Mutating a nanobody against a phage head-tail adapter protein

The target is a phage head-tail adapter protein from Lachnospiraceae: MSIFYAIKKHAESLYNKTCNIYEYETVRDSETGIDSIQEVEKYSNIPCRISYKSIPNTTQTDTGASLSQSISLFCSPDINIKAGSRIVCDNKTYKSSGEPARYISHQRIELILEREWA

The starting nanobody, numbered sequentially rather than by an antibody scheme: DVQLVESGGGSVQAGGSLRLSCAASGRTSSIYIMAWFRQAPGKEREFVVAISRSSGSTSYADSVKGRFTISVDNAKDTVYLQMNSLKPEDTAVYYCAAIVLGDDDDFLQDYWGLGTQVTVSS

Structure prediction before any mutation:
Amino acid sequence: MSIFYAIKKHAESLYNKTCNIYEYETVRDSETGIDSIQEVEKYSNIPCRISYKSIPNTTQTDTGASLSQSISLFCSPDINIKAGSRIVCDNKTYKSSGEPARYISHQRIELILEREWA
Amino acid sequence: DVQLVESGGGSVQAGGSLRLSCAASGRTSSIYIMAWFRQAPGKEREFVVAISRSSGSTSYADSVKGRFTISVDNAKDTVYLQMNSLKPEDTAVYYCAAIVLGDDDDFLQDYWGLGTQVTVSS
């Protein structure tokens, strides 16, 4: 068993949720043949983990409550997630921010929580 | 974080030997595995050898078995690659890698050195 396979399997054991990821693409309508730019579900049911970490807050305000948290997405390094992609996990919607940190076994992407509904 | 610095690369004729070193610094107590990879021009980076720091278990690519030996000096956080019976096919940039437990999560992170050139002329 290769070392890469072993560390990838370890990361897979840590994923505890799934997410859907949406990006803009040029899409051809099969009935009309016309191309358009649409937000499409690029990846579906991706195993993942979302981690929230509190940031020590010396300047917190009511409007800064979400800014006092660091939210990270962990998922397979084999998928390409662009900055600004919309990520839906459970009943929450996030936006990916910045470049991912890529490792052999996973990638870590900073998220911004955009909305939550029950 | 972990920084890795390779040394010991150079030019040698076929049949010769070289010894590579990789010194780790930073969060070295969190390193599980030290490894060597190599990349020849126009080819993908390939696995050469790994060693578990806790058990001392090693794993070698078939192409180097019997010719290459990995060892570790835990007091110096340094891993060595003794390369014997070198062939022109061993010509590559050799990269040191460390597999590390991530901060505040159980994910494994990999850190890489910048590499050291090994050239084997026929």

All structures and outcomes here are computed rather than measured, with each effect drawn from a comparison of predicted interfaces.

Round 1 tries L108S, Q109Y and D110V, all in the nanobody's CDR3 loop. The predicted verdict is a large loss. Originally, L108 rests against the target's helical I7 and H10, Q109 against its Y103, and D110 against its Y103 and I104, with a hydrogen bond to the I104 backbone. The variant has no reliable placement on the target. Serine offers little greasy surface and valine has no side-chain hydrogen bonds, so either could contribute. The starting design remains the parent sequence.

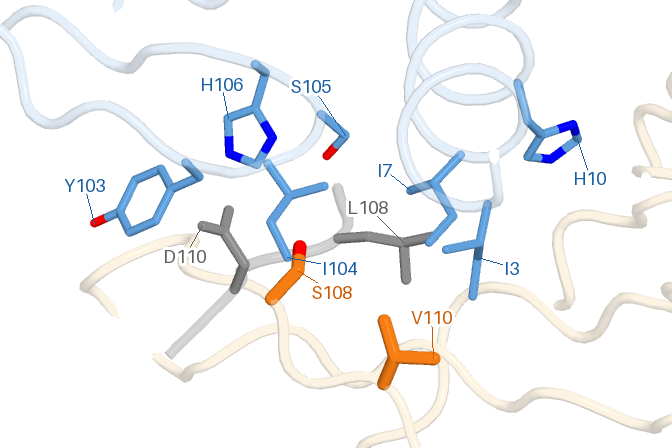
L108S and D110V near target I7, H10, Y103 and I104, with old side chains in gray, new ones in orange and target residues in blue. Only one of the repeated predictions is pictured each time, with dashes for its possible hydrogen bonds; only those that persist from model to model count as bonds in the text.

For round 2, with S55G in CDR2 and Q109E in CDR3, the computation gives tighter binding. Position 55 makes no lasting contact either way. E109 keeps glutamine's packing on target Y103 and adds a salt bridge to target R108, while the nanobody's framework W112 gains contact with target F4. Putting a negative charge beside an arginine, with little change in shape, is the likeliest explanation, though the mutations are not tested separately. Both enter the parent sequence.

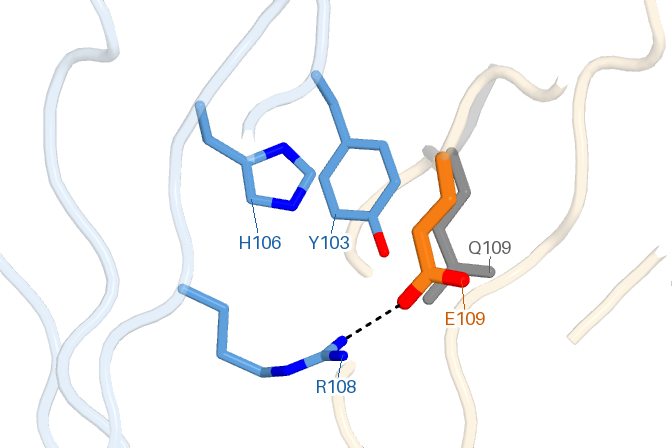
Q109E with target Y103, H106 and R108.

Round 3 modifies CDR3 through D104Q, D106L and F107I, and predicted affinity falls sharply. In the parent, D104 forms a salt bridge with target K53, and D106 touches target L14 while its backbone hydrogen-bonds to target H10. F107 sits in a pocket lined by the target's A11, L14, Y15, R49, F74 and H106. No dependable complex emerges for the variant, and it is dropped. Isoleucine may fill that pocket poorly compared with a flat ring, but the other mutations could share the blame.

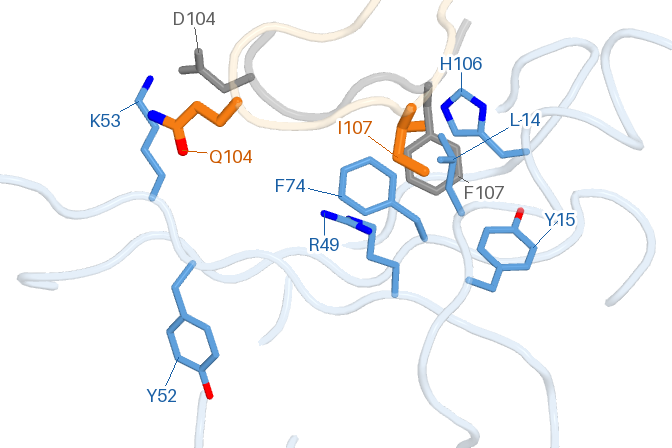
F107I and D104Q among target L14, Y15, R49, K53 and F74.

In round 4 the nanobody carries F107H and L108H, and is predicted to bind far less well than the parent sequence. The original pair fills the pocket and covers target I7 and H10, with the L108 backbone also hydrogen-bonding to target S105. With histidines there, the model cannot settle on a binding position. Two polar rings probably suit these largely greasy surfaces badly, and neither is kept.

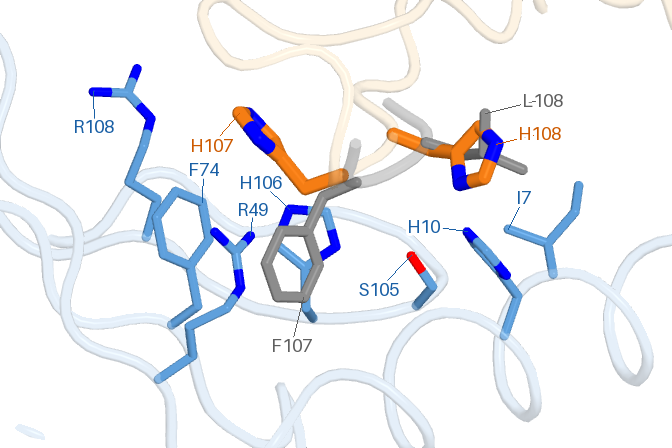
F107H and L108H near target I7, H10, R49, F74 and H106.

Round 5 tests L101D and E109F. The prediction is a heavy loss, so the parent stands. The nanobody's L101 has no consistent target contact, whereas E109 lies against target Y103 and pairs with target R108. The variant yields no trustworthy complex. Phenylalanine cannot supply that salt bridge, and a new charge at 101 might also disturb the loop.

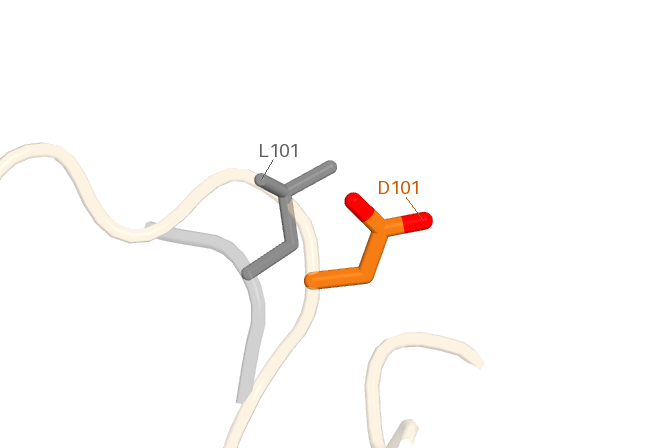
L101D, with the variant laid onto the earlier design's pose and no target residue close enough to draw.

Computed binding for round 6, the single mutation D106P, is tighter. Proline keeps the same backbone hydrogen bond to target H10 and the same packing on target L14, so the contacts do not explain the gain. One possibility is that its ring restrains the backbone in a shape that presents the neighboring F107 to the pocket. D106P is carried forward.

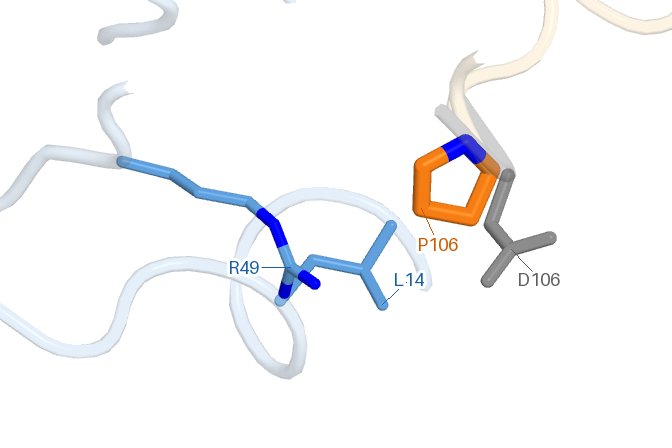
D106P beside target L14 and R49.

Round 7 brings S52R in CDR2 together with D103F and D104M in CDR3, and predicted affinity rises. Position 52 has no persistent target contact before or after. The nanobody's D103 has none in this parent either, but F103 hydrogen-bonds to target K53 through its backbone. M104 gives up aspartate's salt bridge to that lysine and packs against it instead, while the nanobody's D105 takes over the charge pairing.

Lysine has a greasy stem and a charged tip, and this arrangement plausibly serves both while thinning out a run of mutually repelling aspartates. No single mutation can be credited, and all three join the parent sequence.

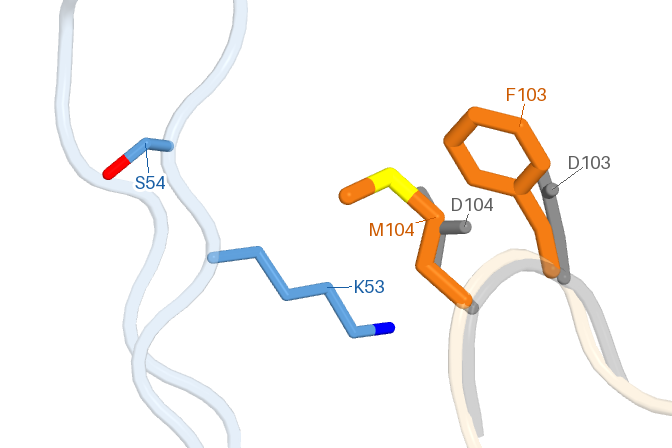
D104M and D103F next to target K53 and S54.

With I99L, M104D and E109F, the round 8 nanobody falls far short of the parent in predicted binding. L99 still touches target I7, D104 target K53, and F109 target Y103, but the salt bridge to target R108 disappears and the nanobody shifts position. Its F47 gains contact with target F4, while F103 and L108 lose their backbone hydrogen bonds and L108 leaves target H10. The mutated residues keep their neighbors, yet the loop appears less well seated. The variant is discarded.

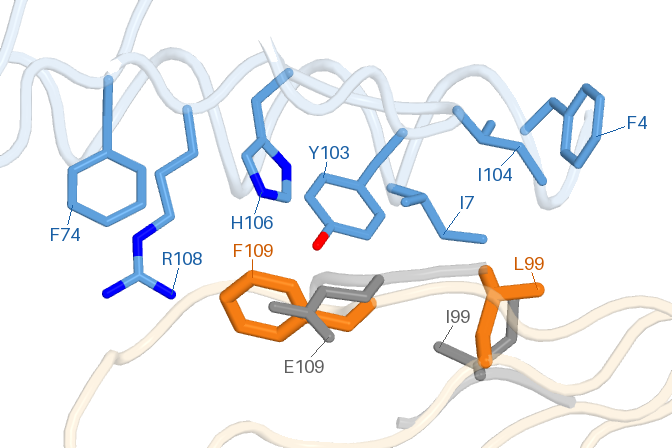
E109F and I99L with target F4, I7, Y103 and R108.

Round 9 pairs M104A with D105V. The modelled result is a large loss, leaving the parent unchanged. A104 still touches target K53, and V105 keeps aspartate's packing on target F74, but the salt bridge to K53 is gone. The nanobody's F103 also trades its backbone hydrogen bond to that lysine for simple packing. Leaving the lysine with nonpolar contacts in place of polar partners is a likely cost.

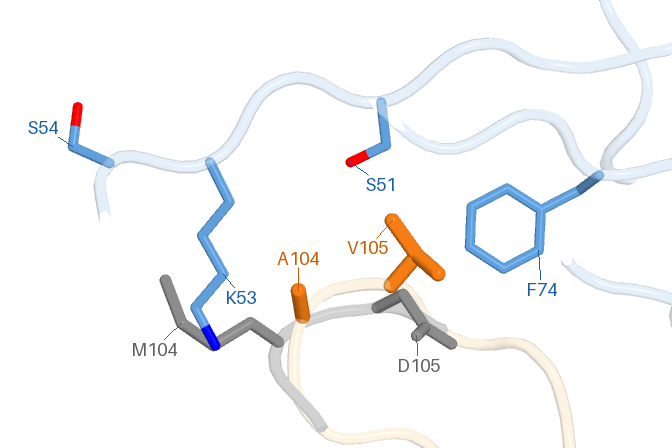
D105V and M104A near target S51, K53 and F74.

For F103Y, D105A and P106D in round 10, computed binding is much weaker. The nanobody's new Y103 packs against target K53 and R108 but lacks the earlier backbone hydrogen bond, and its M104 gains contact with target S51 and F74. A105 holds neither the K53 salt bridge nor the F74 contact. D106 preserves proline's contacts, though it undoes the mutation favored in round 6. The added packing apparently cannot cover these costs, and nothing carries over.

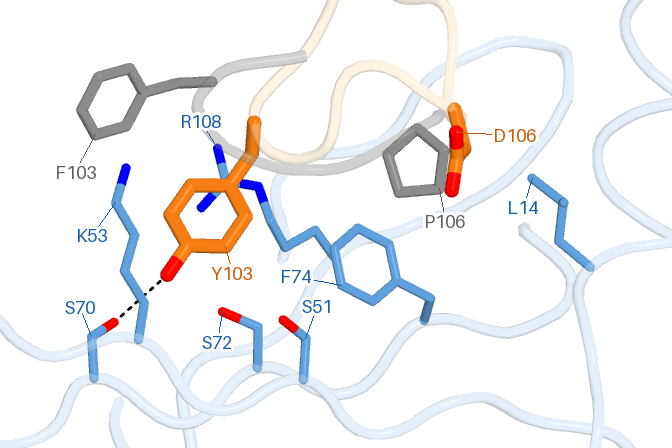
F103Y and P106D with target L14, K53, F74 and R108.

Round 11 alters CDR3 through D105G and Y111F, and expected affinity drops steeply. Glycine loses aspartate's hold on target K53 and F74. F111 packs against target Y103, but lacks the hydroxyl that presumably made tyrosine's hydrogen bond to it. The nanobody's W112 gains contact with target I104, while L108 loses its bond to target S105. Both mutations strip away a polar group, so either may matter. The parent stays.

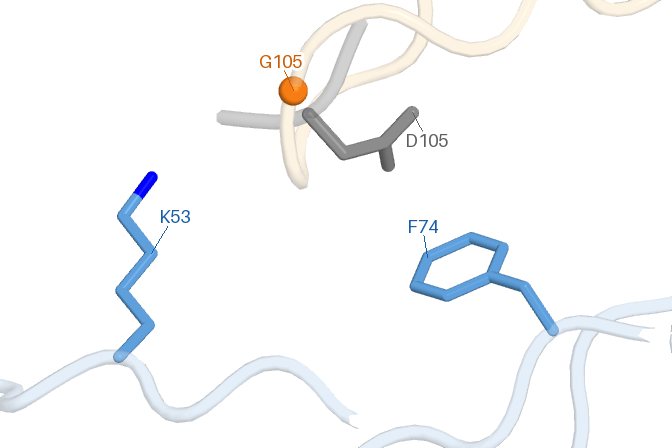
D105G beside target K53 and F74.

Carrying I99Y and L108Y, the round 12 design is predicted to trail the parent sequence by a wide margin. Y99 extends beyond target I7 to reach F4 and I104, and the nanobody's D105 adds a hydrogen bond to target S51. Y108 still covers target I7 and H10 but loses the backbone bond to target S105, and the hydrogen bonds from the nanobody's F103 and Y111 vanish too. The bulkier rings may nudge the loop out of alignment. Both are rejected.

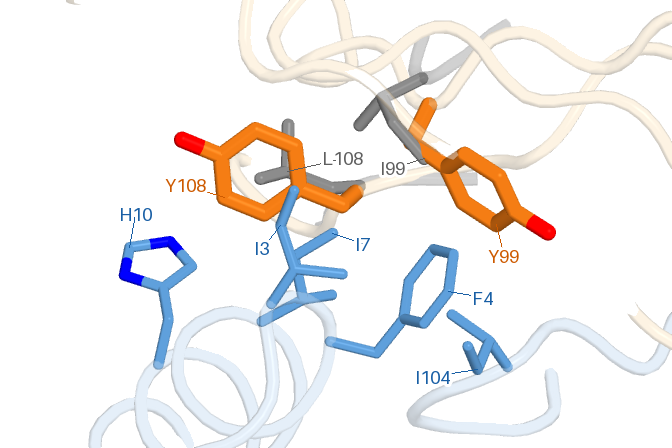
L108Y and I99Y against target I3, F4, I7, H10 and I104.

Round 13 tries F107L and D110P. The computed verdict is a severe loss, and the parent is retained. No convincing complex forms, so there are no new contacts to inspect. Leucine removes the aromatic ring from the pocket around target Y15 and F74, while proline cannot reproduce aspartate's side-chain hydrogen bond to the target's I104 backbone. Either could be enough to unseat the loop.

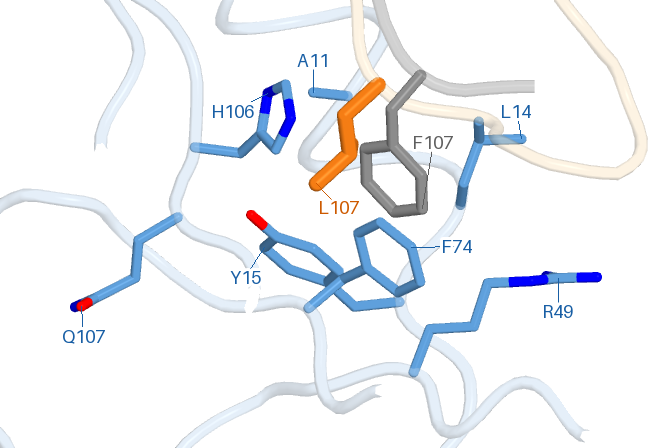
F107L among target A11, L14, Y15, R49, F74 and H106.

The calculation for round 14, A50L in CDR2 with F107W, gives much weaker binding. Position 50 only grazes target I3 in both versions, and W107 touches the same pocket residues as phenylalanine. Nearby, however, D105 loses target K53 and F74, and L108 loses its bond to target S105. New contacts from M104 to target S72 and F74, and a hydrogen bond from E109 to target Y103, do not compensate. The larger ring may displace its neighbors, although A50L is not ruled out. Neither is adopted.

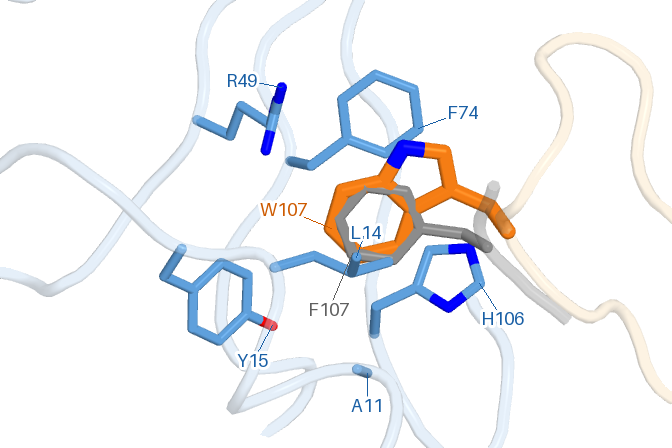
F107W with target A11, L14, Y15, R49, F74 and H106.

In round 15 the only change is P106Q, and predicted affinity plunges. Glutamine keeps the backbone bond to target H10 and the packing on target L14, and the nanobody's W112 even gains contact with target I104. The contacts offer no explanation, but the result fits the idea that proline helps hold the loop's shape. Proline stays.

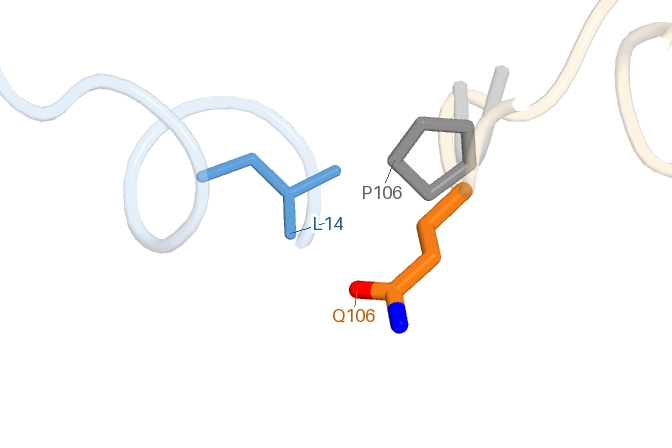
P106Q next to target L14.

The round 16 nanobody carries P106F and is modelled to bind far more weakly than the parent. F106 retains the backbone bond to target H10 but no longer packs on target L14, and the nanobody's Y111 loses its hydrogen bond to target Y103. Since proline outperforms acidic, polar and aromatic alternatives here, its backbone restraint probably matters more than greasiness. The parent is unchanged.

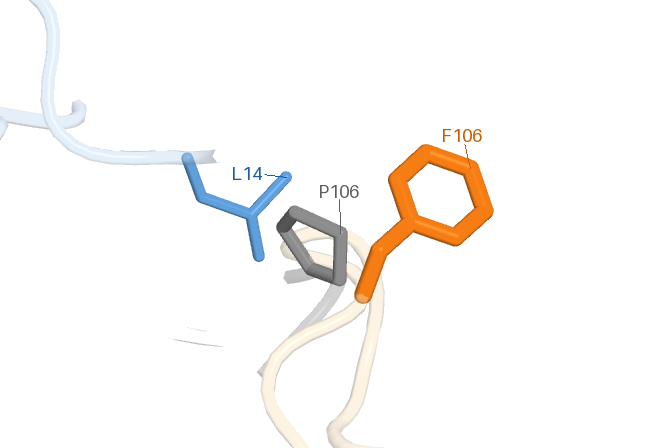
P106F next to target L14.

Round 17 combines F103G and D105Y. The prediction is a major loss, and both are set aside. G103 has no regular target contact, forfeiting the backbone bond to target K53. Y105 spreads over target S51, F74 and R108 and hydrogen-bonds to target S72, but cannot replace the K53 salt bridge. The nanobody's L108 and Y111 lose their hydrogen bonds as well. A wider footprint seems a poor exchange for those specific interactions.

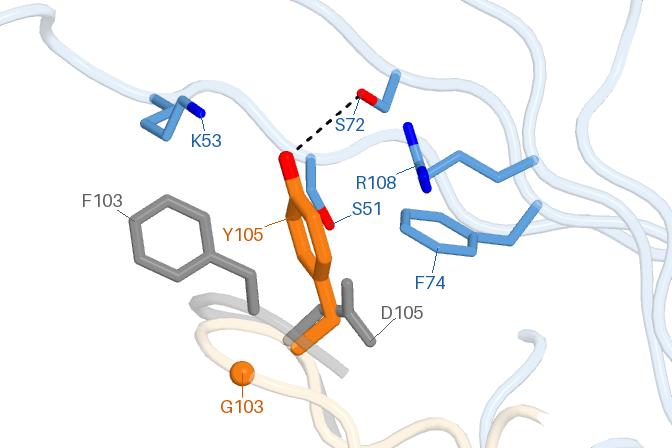
D105Y and F103G near target S51, K53, S72, F74 and R108.

For round 18, with D105G and F107H, computed binding is far weaker, and the model finds no credible placement. The mutations remove the carboxylate that pairs with target K53 and put a smaller, more polar ring where phenylalanine fills the pocket. Each has appeared in an earlier losing variant, but never alone, so their shares remain unknown. The parent holds.

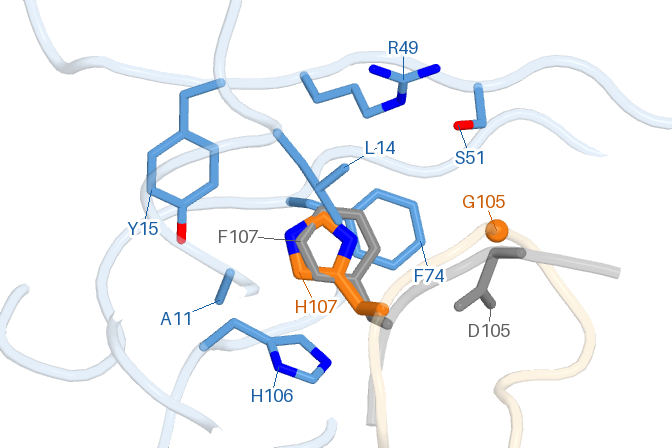
F107H and D105G with target L14, Y15, R49, F74 and H106.

Round 19 introduces F103I and Y111G, and predicted affinity falls a long way. In the parent, F103 hydrogen-bonds through its backbone to target K53, and Y111 hydrogen-bonds to target Y103. The variant has no well-defined bound position. Glycine removes the tyrosine side chain and may loosen the base of CDR3, while branched isoleucine could alter the backbone at 103. Neither is kept.

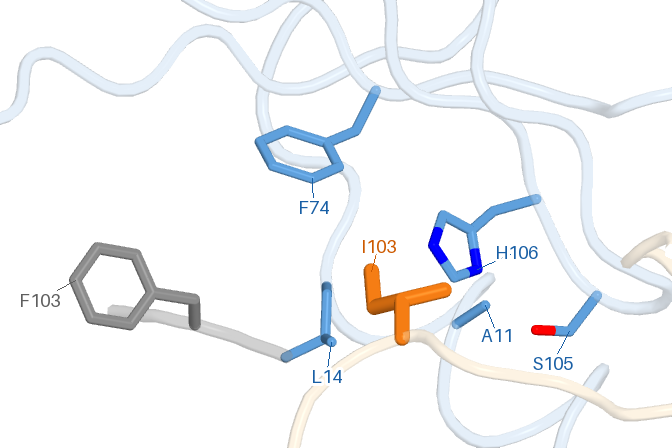
F103I, with the variant laid onto the earlier design's pose, and target A11, L14, F74, S105 and H106.

The best design overall comes from round 7 and carries S52R, S55G, D103F, D104M, D106P and Q109E. Its interface is modelled with confidence, and it is predicted to bind far better than the starting nanobody.

Its sequence is: DVQLVESGGGSVQAGGSLRLSCAASGRTSSIYIMAWFRQAPGKEREFVVAIRRSGGSTSYADSVKGRFTISVDNAKDTVYLQMNSLKPEDTAVYYCAAIVLGFMDPFLEDYWGLGTQVTVSS

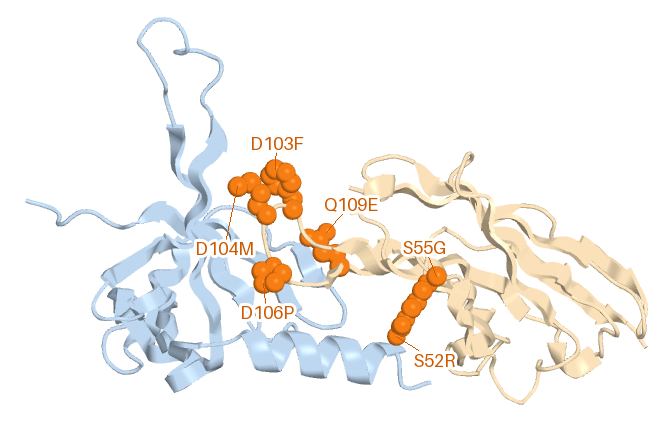
The whole final complex, with the target in pale blue, the nanobody in pale orange and the side chains that differ from the start as orange spheres.

Against this target, the predictions favor an interface carried mostly by CDR3. At its center they favor phenylalanine at nanobody position 107, in the pocket around target L14, Y15 and F74, preceded by proline at 106, the only position tested on its own. The target's helical face from I3 to H10 is covered by hydrophobic residues: the nanobody's I33, F37, I99, L108 and W112.

Around that core, the predictions favor acidic side chains at 105 and 109, facing target K53 and R108. The nanobody's F103 and M104 add a backbone hydrogen bond and packing at K53, while D110 and Y111 hydrogen-bond to the target's I104 backbone and Y103. They disfavor replacing the proline and, on the evidence of combined mutations, resizing the ring at 107, making 107 or 108 polar, crowding the helix with tyrosines, or trading salt bridges and hydrogen bonds for extra packing at 105 and 109 to 111.